# Nanobody changes against RepC

The target is the replication initiation protein RepC from *Erythrobacter donghaensis*.

Target sequence: MTRKEAHLLFTSGREFIPATDDHQDWIIAACDIGKKLNINPRLMAKGFETLGIEQMLWGLHIVQWRVTEGMIDKNAGAYFNGMLRKAQTNELDLDRTIWGIRTEMGLRN

Starting nanobody, numbered sequentially along the chain: QVQLVESGGGLVQAGGSLRLSCAASGRGFKIRAMGWFRQAPGKERDIVAAITWTMDYAYYADSVKGRFTISRDNAKNTVYLQMNSLKPEDTAVYYCNARSTRPGSTVLEKSWGQGTQVTVSS

Predicted structure:
Amino acid sequence: MTRKEAHLLFTSGREFIPATDDHQDWIIAACDIGKKLNINPRLMAKGFETLGIEQMLWGLHIVQWRVTEGMIDKNAGAYFNGMLRKAQTNELDLDRTIWGIRTEMGLRN
Amino acid sequence: QVQLVESGGGLVQAGGSLRLSCAASGRGFKIRAMGWFRQAPGKERDIVAAITWTMDYAYYADSVKGRFTISRDNAKNTVYLQMNSLKPEDTAVYYCNARSTRPGSTVLEKSWGQGTQVTVSS
């Protein structure tokens, strides 16, 4: 996932797409999303540790987008924690999740 | 533009400690994050630790976790790096970095300090 692709996909979260590929900008963007979604700081720390900077940012963008589109019945933290559990068991596939989002957007056009 | 002034570098024996400080100054800015990067001779400048102003969260590179602690003083726009259990491989020029915005802008501006040498002898 590139920043350009994210800009096209995450239309409700464009303010959180970092302007550069500098990792500090990516950390800032991830923390801004976490604050907006009221994700527990301990869970944020676990997220960075589990996913690394890049997957942390895109994972949070997926959560932010799904919340904004009204697709999540449970709170953002619970959804994000489920994502981390999948990562810890090697069951997380963000590319497959992004493909599913693209399909959902196509059905809405 | 934000001006960054670093202090606290020097020569220390392995196992020793140093504390780095970096103060941000200037007009019309809002700090979003500050951090420390380091560059050893012949290597790329790498992130060491970063702290955000929007969330009480500190990031650490794996190589320094448990040994280094980043902290901030929001009133002074100052960041600190407490470096404990120093190793020869920690020898580098340490750069303070800040990401900031001007009033009415969402664009993150990047500022660097001049760097401070940390040398860890065996």

All structures and shifts in binding described here come from computation, not experiment.

## Step 1: T52R+R99G

With T52R in CDR2 and R99G in CDR3, the binder ranks lower than the starting design, which serves as the reference. In the reference, Thr52 rests against target Cys31, while Arg99 lies along target Gln24 and Ile28 and forms a salt bridge with Asp25. The variant cannot be placed reliably on RepC. Crowding at 52 and the missing side chain at 99 are both plausible causes, and neither change is kept.

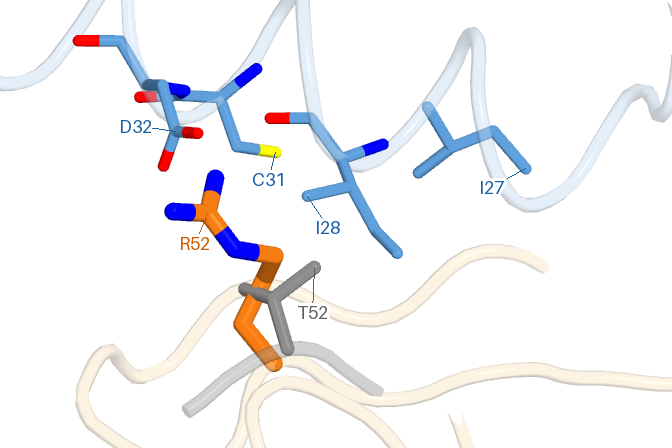
T52R overlaid on the earlier design's pose, with the old side chain gray, the new one orange and target Ile27, Ile28, Cys31 and Asp32 blue. The close-ups each come from a single predicted structure, whose polar contacts are dashed; the text goes by what most predictions agree on, which may be fewer bonds.

## Step 2: M55L+Y59F

The CDR2 pair M55L+Y59F gives a predicted loss and is dropped. Binder Met55 contacts target Cys31, Lys35 and Met44, and binder Tyr59 contacts target Ile27 and Ile53. Leucine is branched and shorter than methionine, and phenylalanine lacks the tyrosine hydroxyl. Both swaps are chemically mild, but the variant's pose is too uncertain to show which one matters.

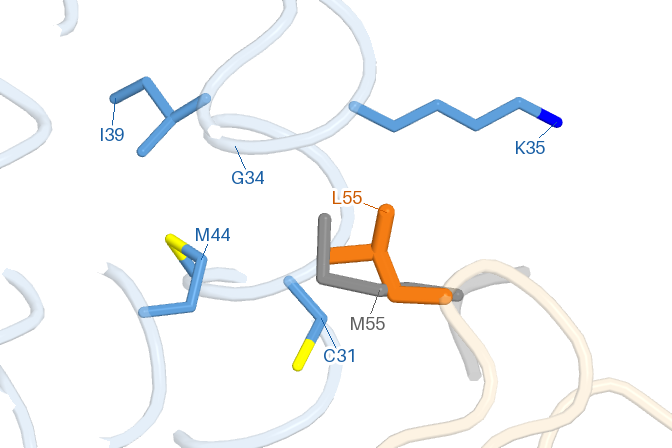
M55L beside target Cys31, Gly34, Lys35, Ile39 and Met44.

## Step 3: R32P

R32P, in CDR1, is expected to reduce affinity, so the reference stands. The binder's Arg32 forms a salt bridge with the target's Asp32. Proline cannot supply that charge and also restricts the loop backbone. Either effect could explain the result, as no dependable model of this complex emerges.

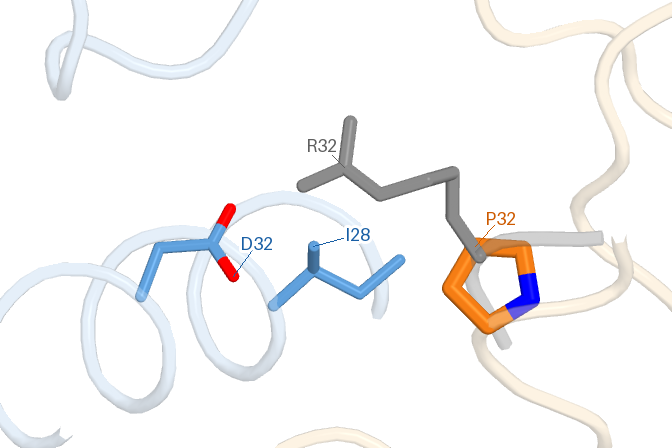
R32P near target Ile28 and Asp32.

## Step 4: R99F

Predicted binding is essentially unchanged by R99F in CDR3. Phenylalanine keeps the contacts with target Gln24 and Ile28 but gives up the salt bridge to Asp25. Elsewhere, binder Ala50 reaches target Gln24 and binder Met55 reaches target Pro41. The salt bridge therefore seems dispensable when a large side chain covers the same surface, though the added contacts may compensate. Arg99 stays.

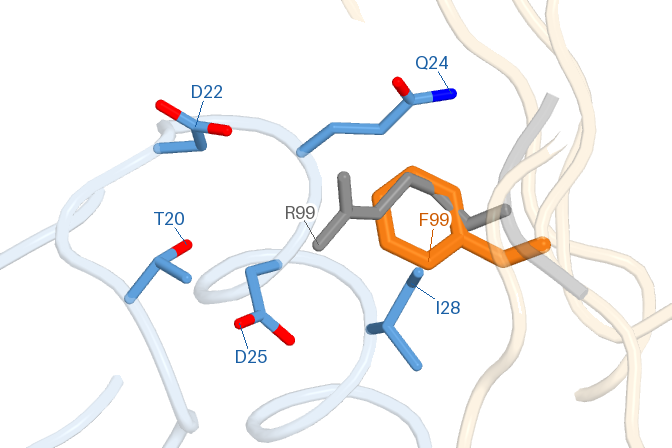
R99F with target Asp22, Gln24, Asp25 and Ile28.

## Step 5: Y57G

Y57G in CDR2 underperforms in silico and is not carried forward. The binder's Tyr57 ring covers a largely nonpolar patch formed by target Cys31, Ala45 and Phe48. The variant has no well-defined binding mode, but glycine offers no side chain to bury there, which suggests that this patch needs hydrophobic cover.

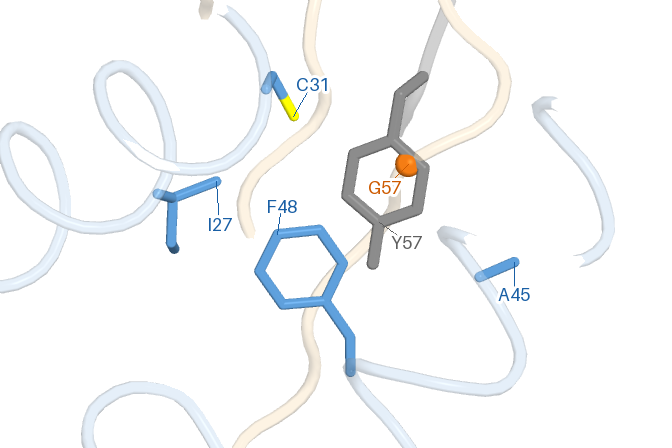
Y57G facing target Ile27, Cys31, Ala45 and Phe48.

## Step 6: Y59H

The CDR2 change Y59H ranks about level with the reference. Binder Tyr59 touches target Ile27 and Ile53, whereas the smaller, more polar histidine reaches only Ile27. The Ile53 contact thus appears to contribute little. The reference keeps its tyrosine.

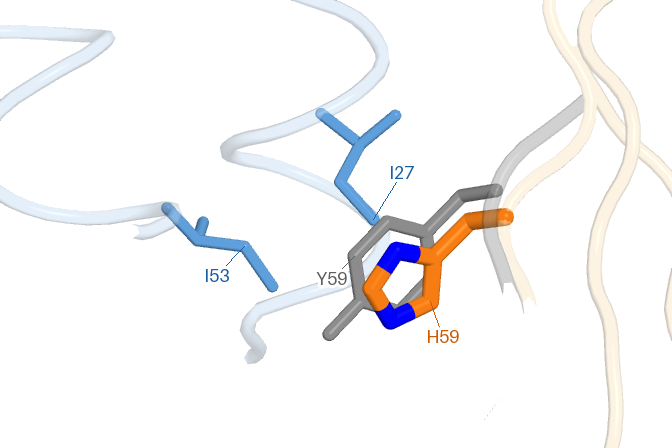
Y59H next to target Ile27 and Ile53.

## Step 7: R32K+T54V+Y57V

Combining R32K in CDR1 with T54V and Y57V in CDR2 brings a large predicted gain, and this design becomes the reference. Binder Lys32 leans on target Ile28, where arginine had paired with target Asp32. Binder Thr54 had hydrogen bonded to target Asp32 and, through a backbone bond, to Lys35; valine instead nestles against Cys31 and Lys35. Binder Val57 retains target Cys31, Ala45 and Phe48 and adds Pro41 and Met44.

Nearby, binder Thr52 picks up target Ile27, and binder Met55 picks up target Pro41. The pattern suggests that a closer nonpolar fit against the target helices outweighs the polar bonds given up, but no single change can be credited.

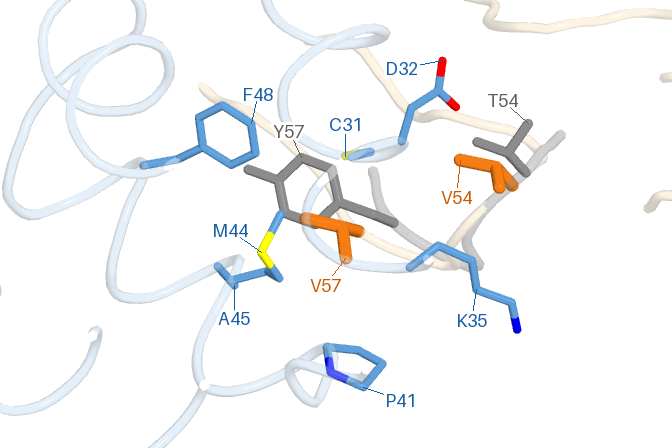
Y57V and T54V among target Cys31, Asp32, Lys35, Pro41, Met44, Ala45 and Phe48.

## Step 8: A33G+V57Y+R99Y

A33G+V57Y+R99Y, one change in each CDR, reduces predicted binding, and the set is discarded. Binder Ala33 sits against target Gln24 and Ile28, which glycine only grazes. Tyrosine at 57 gains target Ile27 but loses Pro41 and Met44. Tyrosine at 99 stays against target Gln24, Asp25 and Ile28, with a hydrogen bond to Asp22 in place of the Asp25 salt bridge.

Binder Ala50 gains target Gln24, but binder Thr52, Met55 and Tyr59 part from target Ile27, Pro41 and Phe48, respectively. CDR2 may be seated less closely, though the responsible change is not isolated.

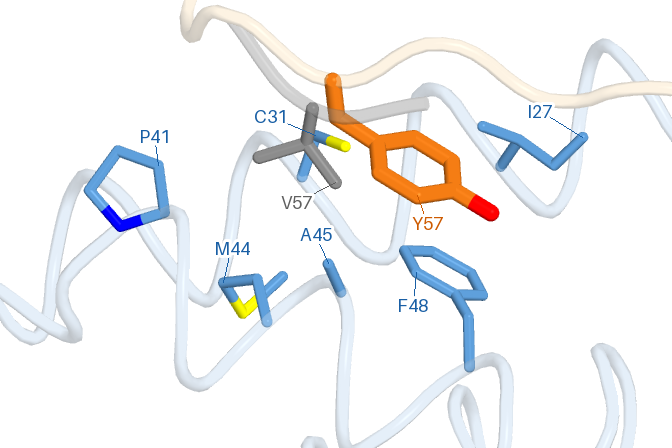
V57Y with target Ile27, Cys31, Pro41, Met44, Ala45 and Phe48.

## Step 9: A33L+M55S+R99I

The variant A33L+M55S+R99I ranks lower, leaving the reference as it is. Binder Met55 spans target Cys31, Gly34, Lys35, Pro41 and Met44, whereas the short, polar serine merely brushes Pro41. Leucine at 33 adds target Ile27 to alanine's contacts. Isoleucine at 99 keeps target Gln24 and Ile28, and the salt bridge to Asp25 passes to binder Lys110.

Binder Thr52 also loses target Ile27, and binder Val54 loses target Cys31 and Lys35. Removing methionine is a plausible cause, but so is a bulky residue at 33 propping the surfaces apart.

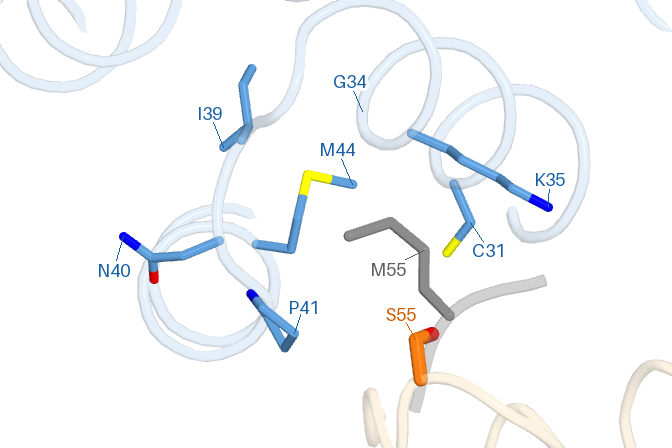
M55S amid target Cys31, Gly34, Lys35, Pro41 and Met44.

## Step 10: A33G

On its own, A33G in CDR1 improves predicted binding and enters the reference. Without the methyl group, this position has only faint contact with target Gln24 and Ile28, while binder Arg99 gains a salt bridge to target Asp22. The extra room may let neighboring residues settle more favorably. The loss in step 8 therefore probably comes from the accompanying changes or from their combination with glycine.

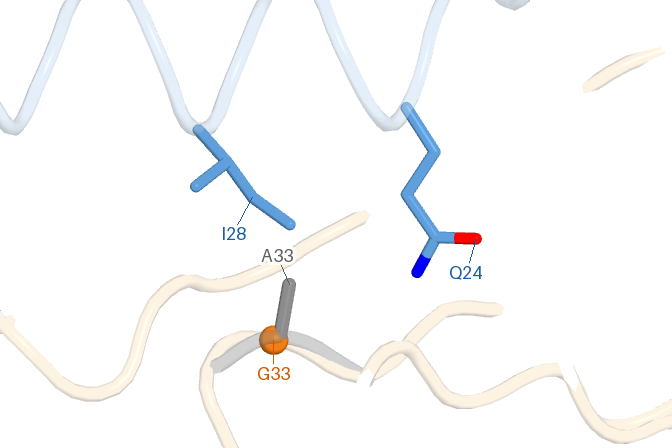
A33G opposite target Gln24 and Ile28.

## Step 11: Y59W

Y59W in CDR2 yields neither a clear predicted gain nor a loss. Tryptophan meets the same target residues as tyrosine does in the reference, namely Ile27, Phe48 and Ile53, while binder Val57 slips off target Ala45. Together with the histidine result, this suggests that position 59 accepts rings of different sizes without rewarding extra bulk. Tyr59 remains.

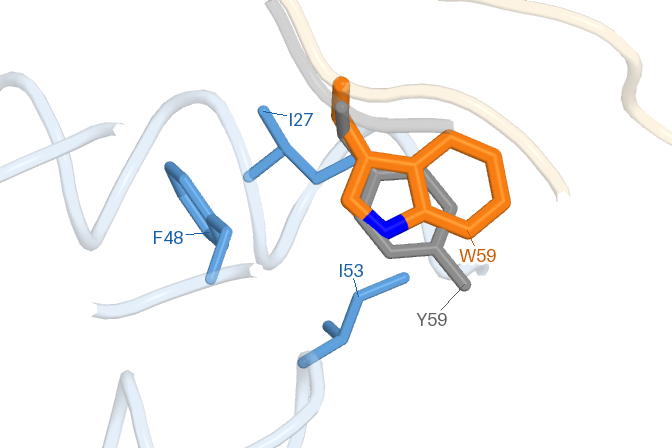
Y59W alongside target Ile27, Phe48 and Ile53.

## Step 12: V57Y+N97Q

With V57Y in CDR2 and N97Q in CDR3, the binder outperforms the reference in silico and replaces it. Tyrosine at 57 trades target Pro41 and Met44 for Ile27, keeping Cys31, Ala45 and Phe48. Binder Asn97 had a hydrogen bond to target Gln24, which the longer glutamine hardly contacts; the binder's framework residue Ile47 now meets Gln24.

Binder Val54 loses target Cys31, and binder Tyr59 loses target Phe48 and Ile53. These contacts do not readily explain the gain. V57Y also appears in the lower-ranked step 8, so the benefit can be assigned only to the pair.

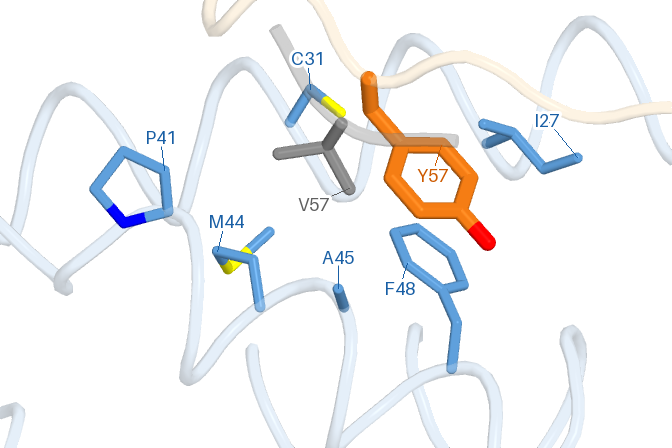
V57Y against target Ile27, Cys31, Pro41, Met44, Ala45 and Phe48.

## Step 13: T52L+V54H

A large predicted loss follows T52L+V54H in CDR2, and both changes are set aside. In the reference, binder Thr52 fits against target Ile27, Ile28 and Cys31, and binder Val54 rests on target Lys35. Both replacements are larger and may crowd this helix. The variant's placement is unreliable, so neither its contacts nor each change's share can be judged.

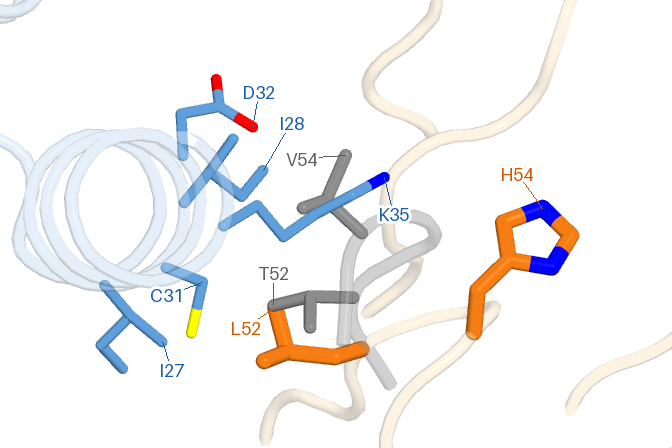
T52L and V54H near target Ile27, Ile28, Cys31, Asp32 and Lys35.

## Step 14: T52K

T52K alone ranks far lower than the reference and is rejected. It puts a long, charged side chain where the binder's compact threonine meets target Ile27, Ile28 and Cys31, and no trustworthy pose results. Arginine, leucine and lysine at 52 all occur in lower-ranked variants, although only lysine is tested alone. Since leucine is uncharged, limited space is the simplest shared explanation.

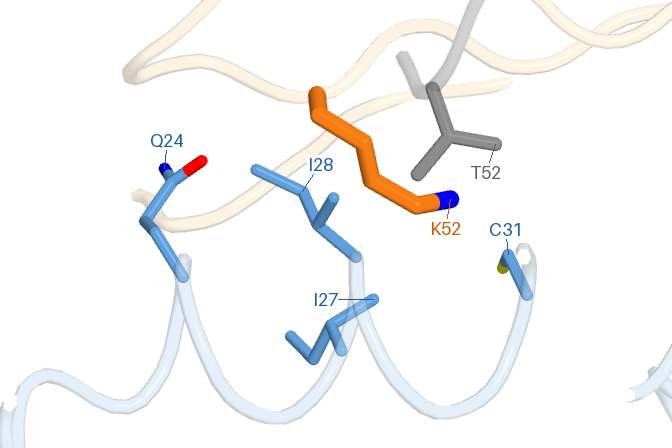
T52K with target Gln24, Ile27, Ile28 and Cys31.

## Step 15: V54W

V54W in CDR2 is expected to reduce affinity sharply, so valine stays. Valine touches only target Lys35, while tryptophan also spreads over Cys31, Gly34, Pro41 and Met44, a surface already served by binder Met55. That methionine gains target Ala45 and loses Gly34, and binder Thr52 loses target Ile27 and Ile28. The large ring seems to make its own contacts at the expense of the loop's overall fit.

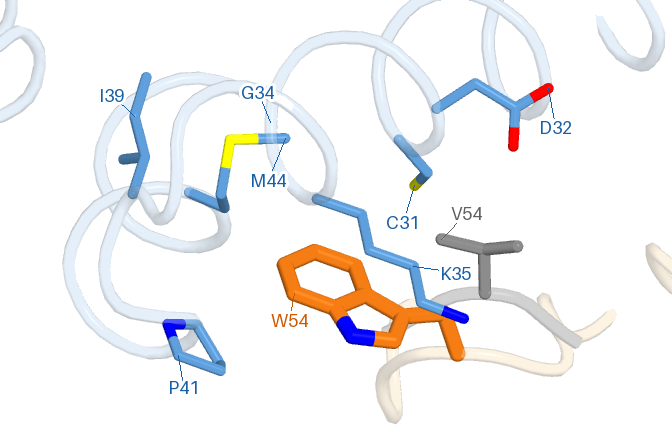
V54W among target Cys31, Gly34, Lys35, Pro41 and Met44.

## Step 16: G33D

Predicted binding is greatly reduced by G33D in CDR1, and the reference is retained. Aspartate presses on target Ile28, which glycine only skims. Binder Thr52 loses target Ile27, and binder Tyr57 loses target Cys31. Binder Arg99 gains a hydrogen bond to the backbone of target Gln24 but loses its salt bridge to Asp22.

Burying a carboxylate against isoleucine is generally costly, and this stretch of the target is already acidic. Size probably matters as well, given that even alanine ranks below glycine.

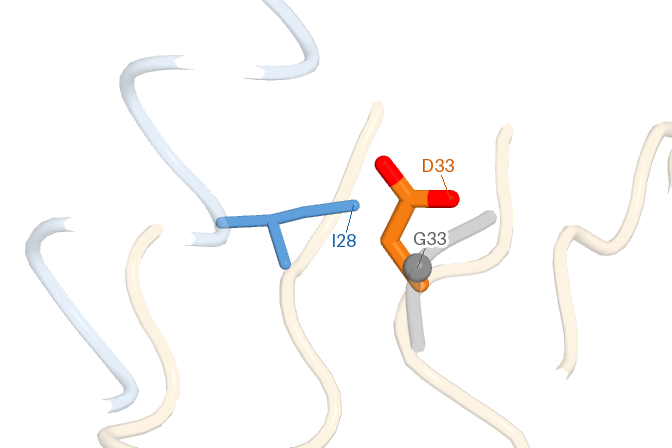
G33D beside target Ile28.

## Step 17: T106I

T106I in CDR3 leaves predicted binding about the same and is not adopted. Threonine and isoleucine both lie against target Glu15, and binder Arg99 adds a hydrogen bond to target Gln24 with no evident benefit. The threonine hydroxyl appears unimportant here.

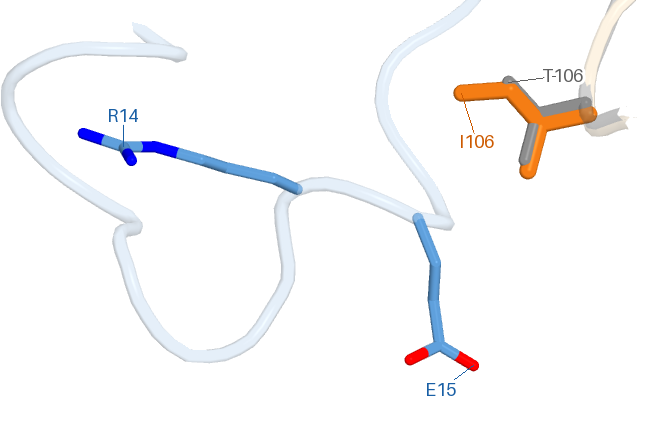
T106I next to target Arg14 and Glu15.

## Step 18: T106E

The T106E variant ranks roughly even with the reference, which keeps Thr106. Glutamate at this CDR3 position touches target Glu15, as threonine does. The like charges bring no apparent penalty, perhaps because the side chains can point their charged ends toward solvent.

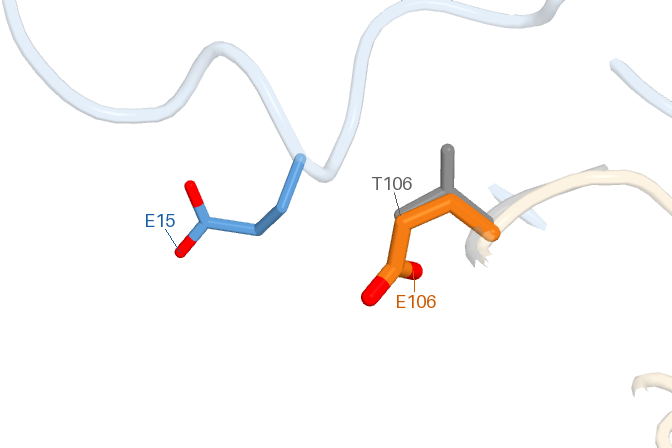
T106E next to target Glu15.

## The design with R32K+A33G+T54V+N97Q

The best design overall is the reference from step 12, which ranks far higher than the start and has a confidently modelled interface. It carries R32K and T54V from step 7, A33G from step 10 and N97Q from step 12, with position 57 back at tyrosine.

Final sequence: QVQLVESGGGLVQAGGSLRLSCAASGRGFKIKGMGWFRQAPGKERDIVAAITWVMDYAYYADSVKGRFTISRDNAKNTVYLQMNSLKPEDTAVYYCQARSTRPGSTVLEKSWGQGTQVTVSS

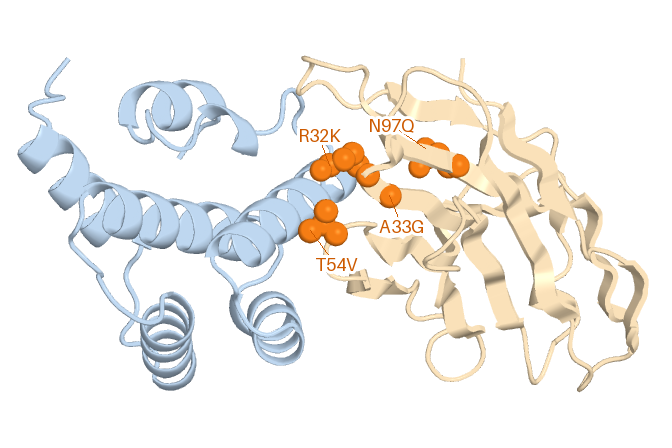
The whole final complex, with the target pale blue, the binder pale orange and side chains that differ from the start as orange spheres.

## What RepC wants from a binder

The predictions favor a close, largely nonpolar fit of CDR2 around target Ile27, Cys31, Lys35, Met44 and Phe48. On the binder, this means compact residues at 52 and 54, such as threonine and valine, and hydrophobic cover at 57, where both tyrosine and valine appear in improved designs. Flexible Met55 reaches across this surface and looks worth keeping, although it is replaced only alongside other changes.

Around target Ile28 and the acidic residues near it, the models prefer glycine at binder position 33, with long side chains close by. Binder Lys32 contacts target Ile28 and, in the final model, pairs with target Asp32. Binder Arg99 covers target Gln24 and Ile28 and pairs with Asp22 and Asp25, though phenylalanine does about as well in the starting design. Binder Ile47 and Leu108 complete this patch, and binder Gln97 is supported only together with Tyr57. Binder positions 59 and 106 tolerate the single changes tried without a predicted gain.

The predictions argue against bulk at binder positions 52 and 54, aspartate at 33, proline at 32 and glycine at 57. They favor side chains that let the loops seat together over those that merely enlarge their own contact area.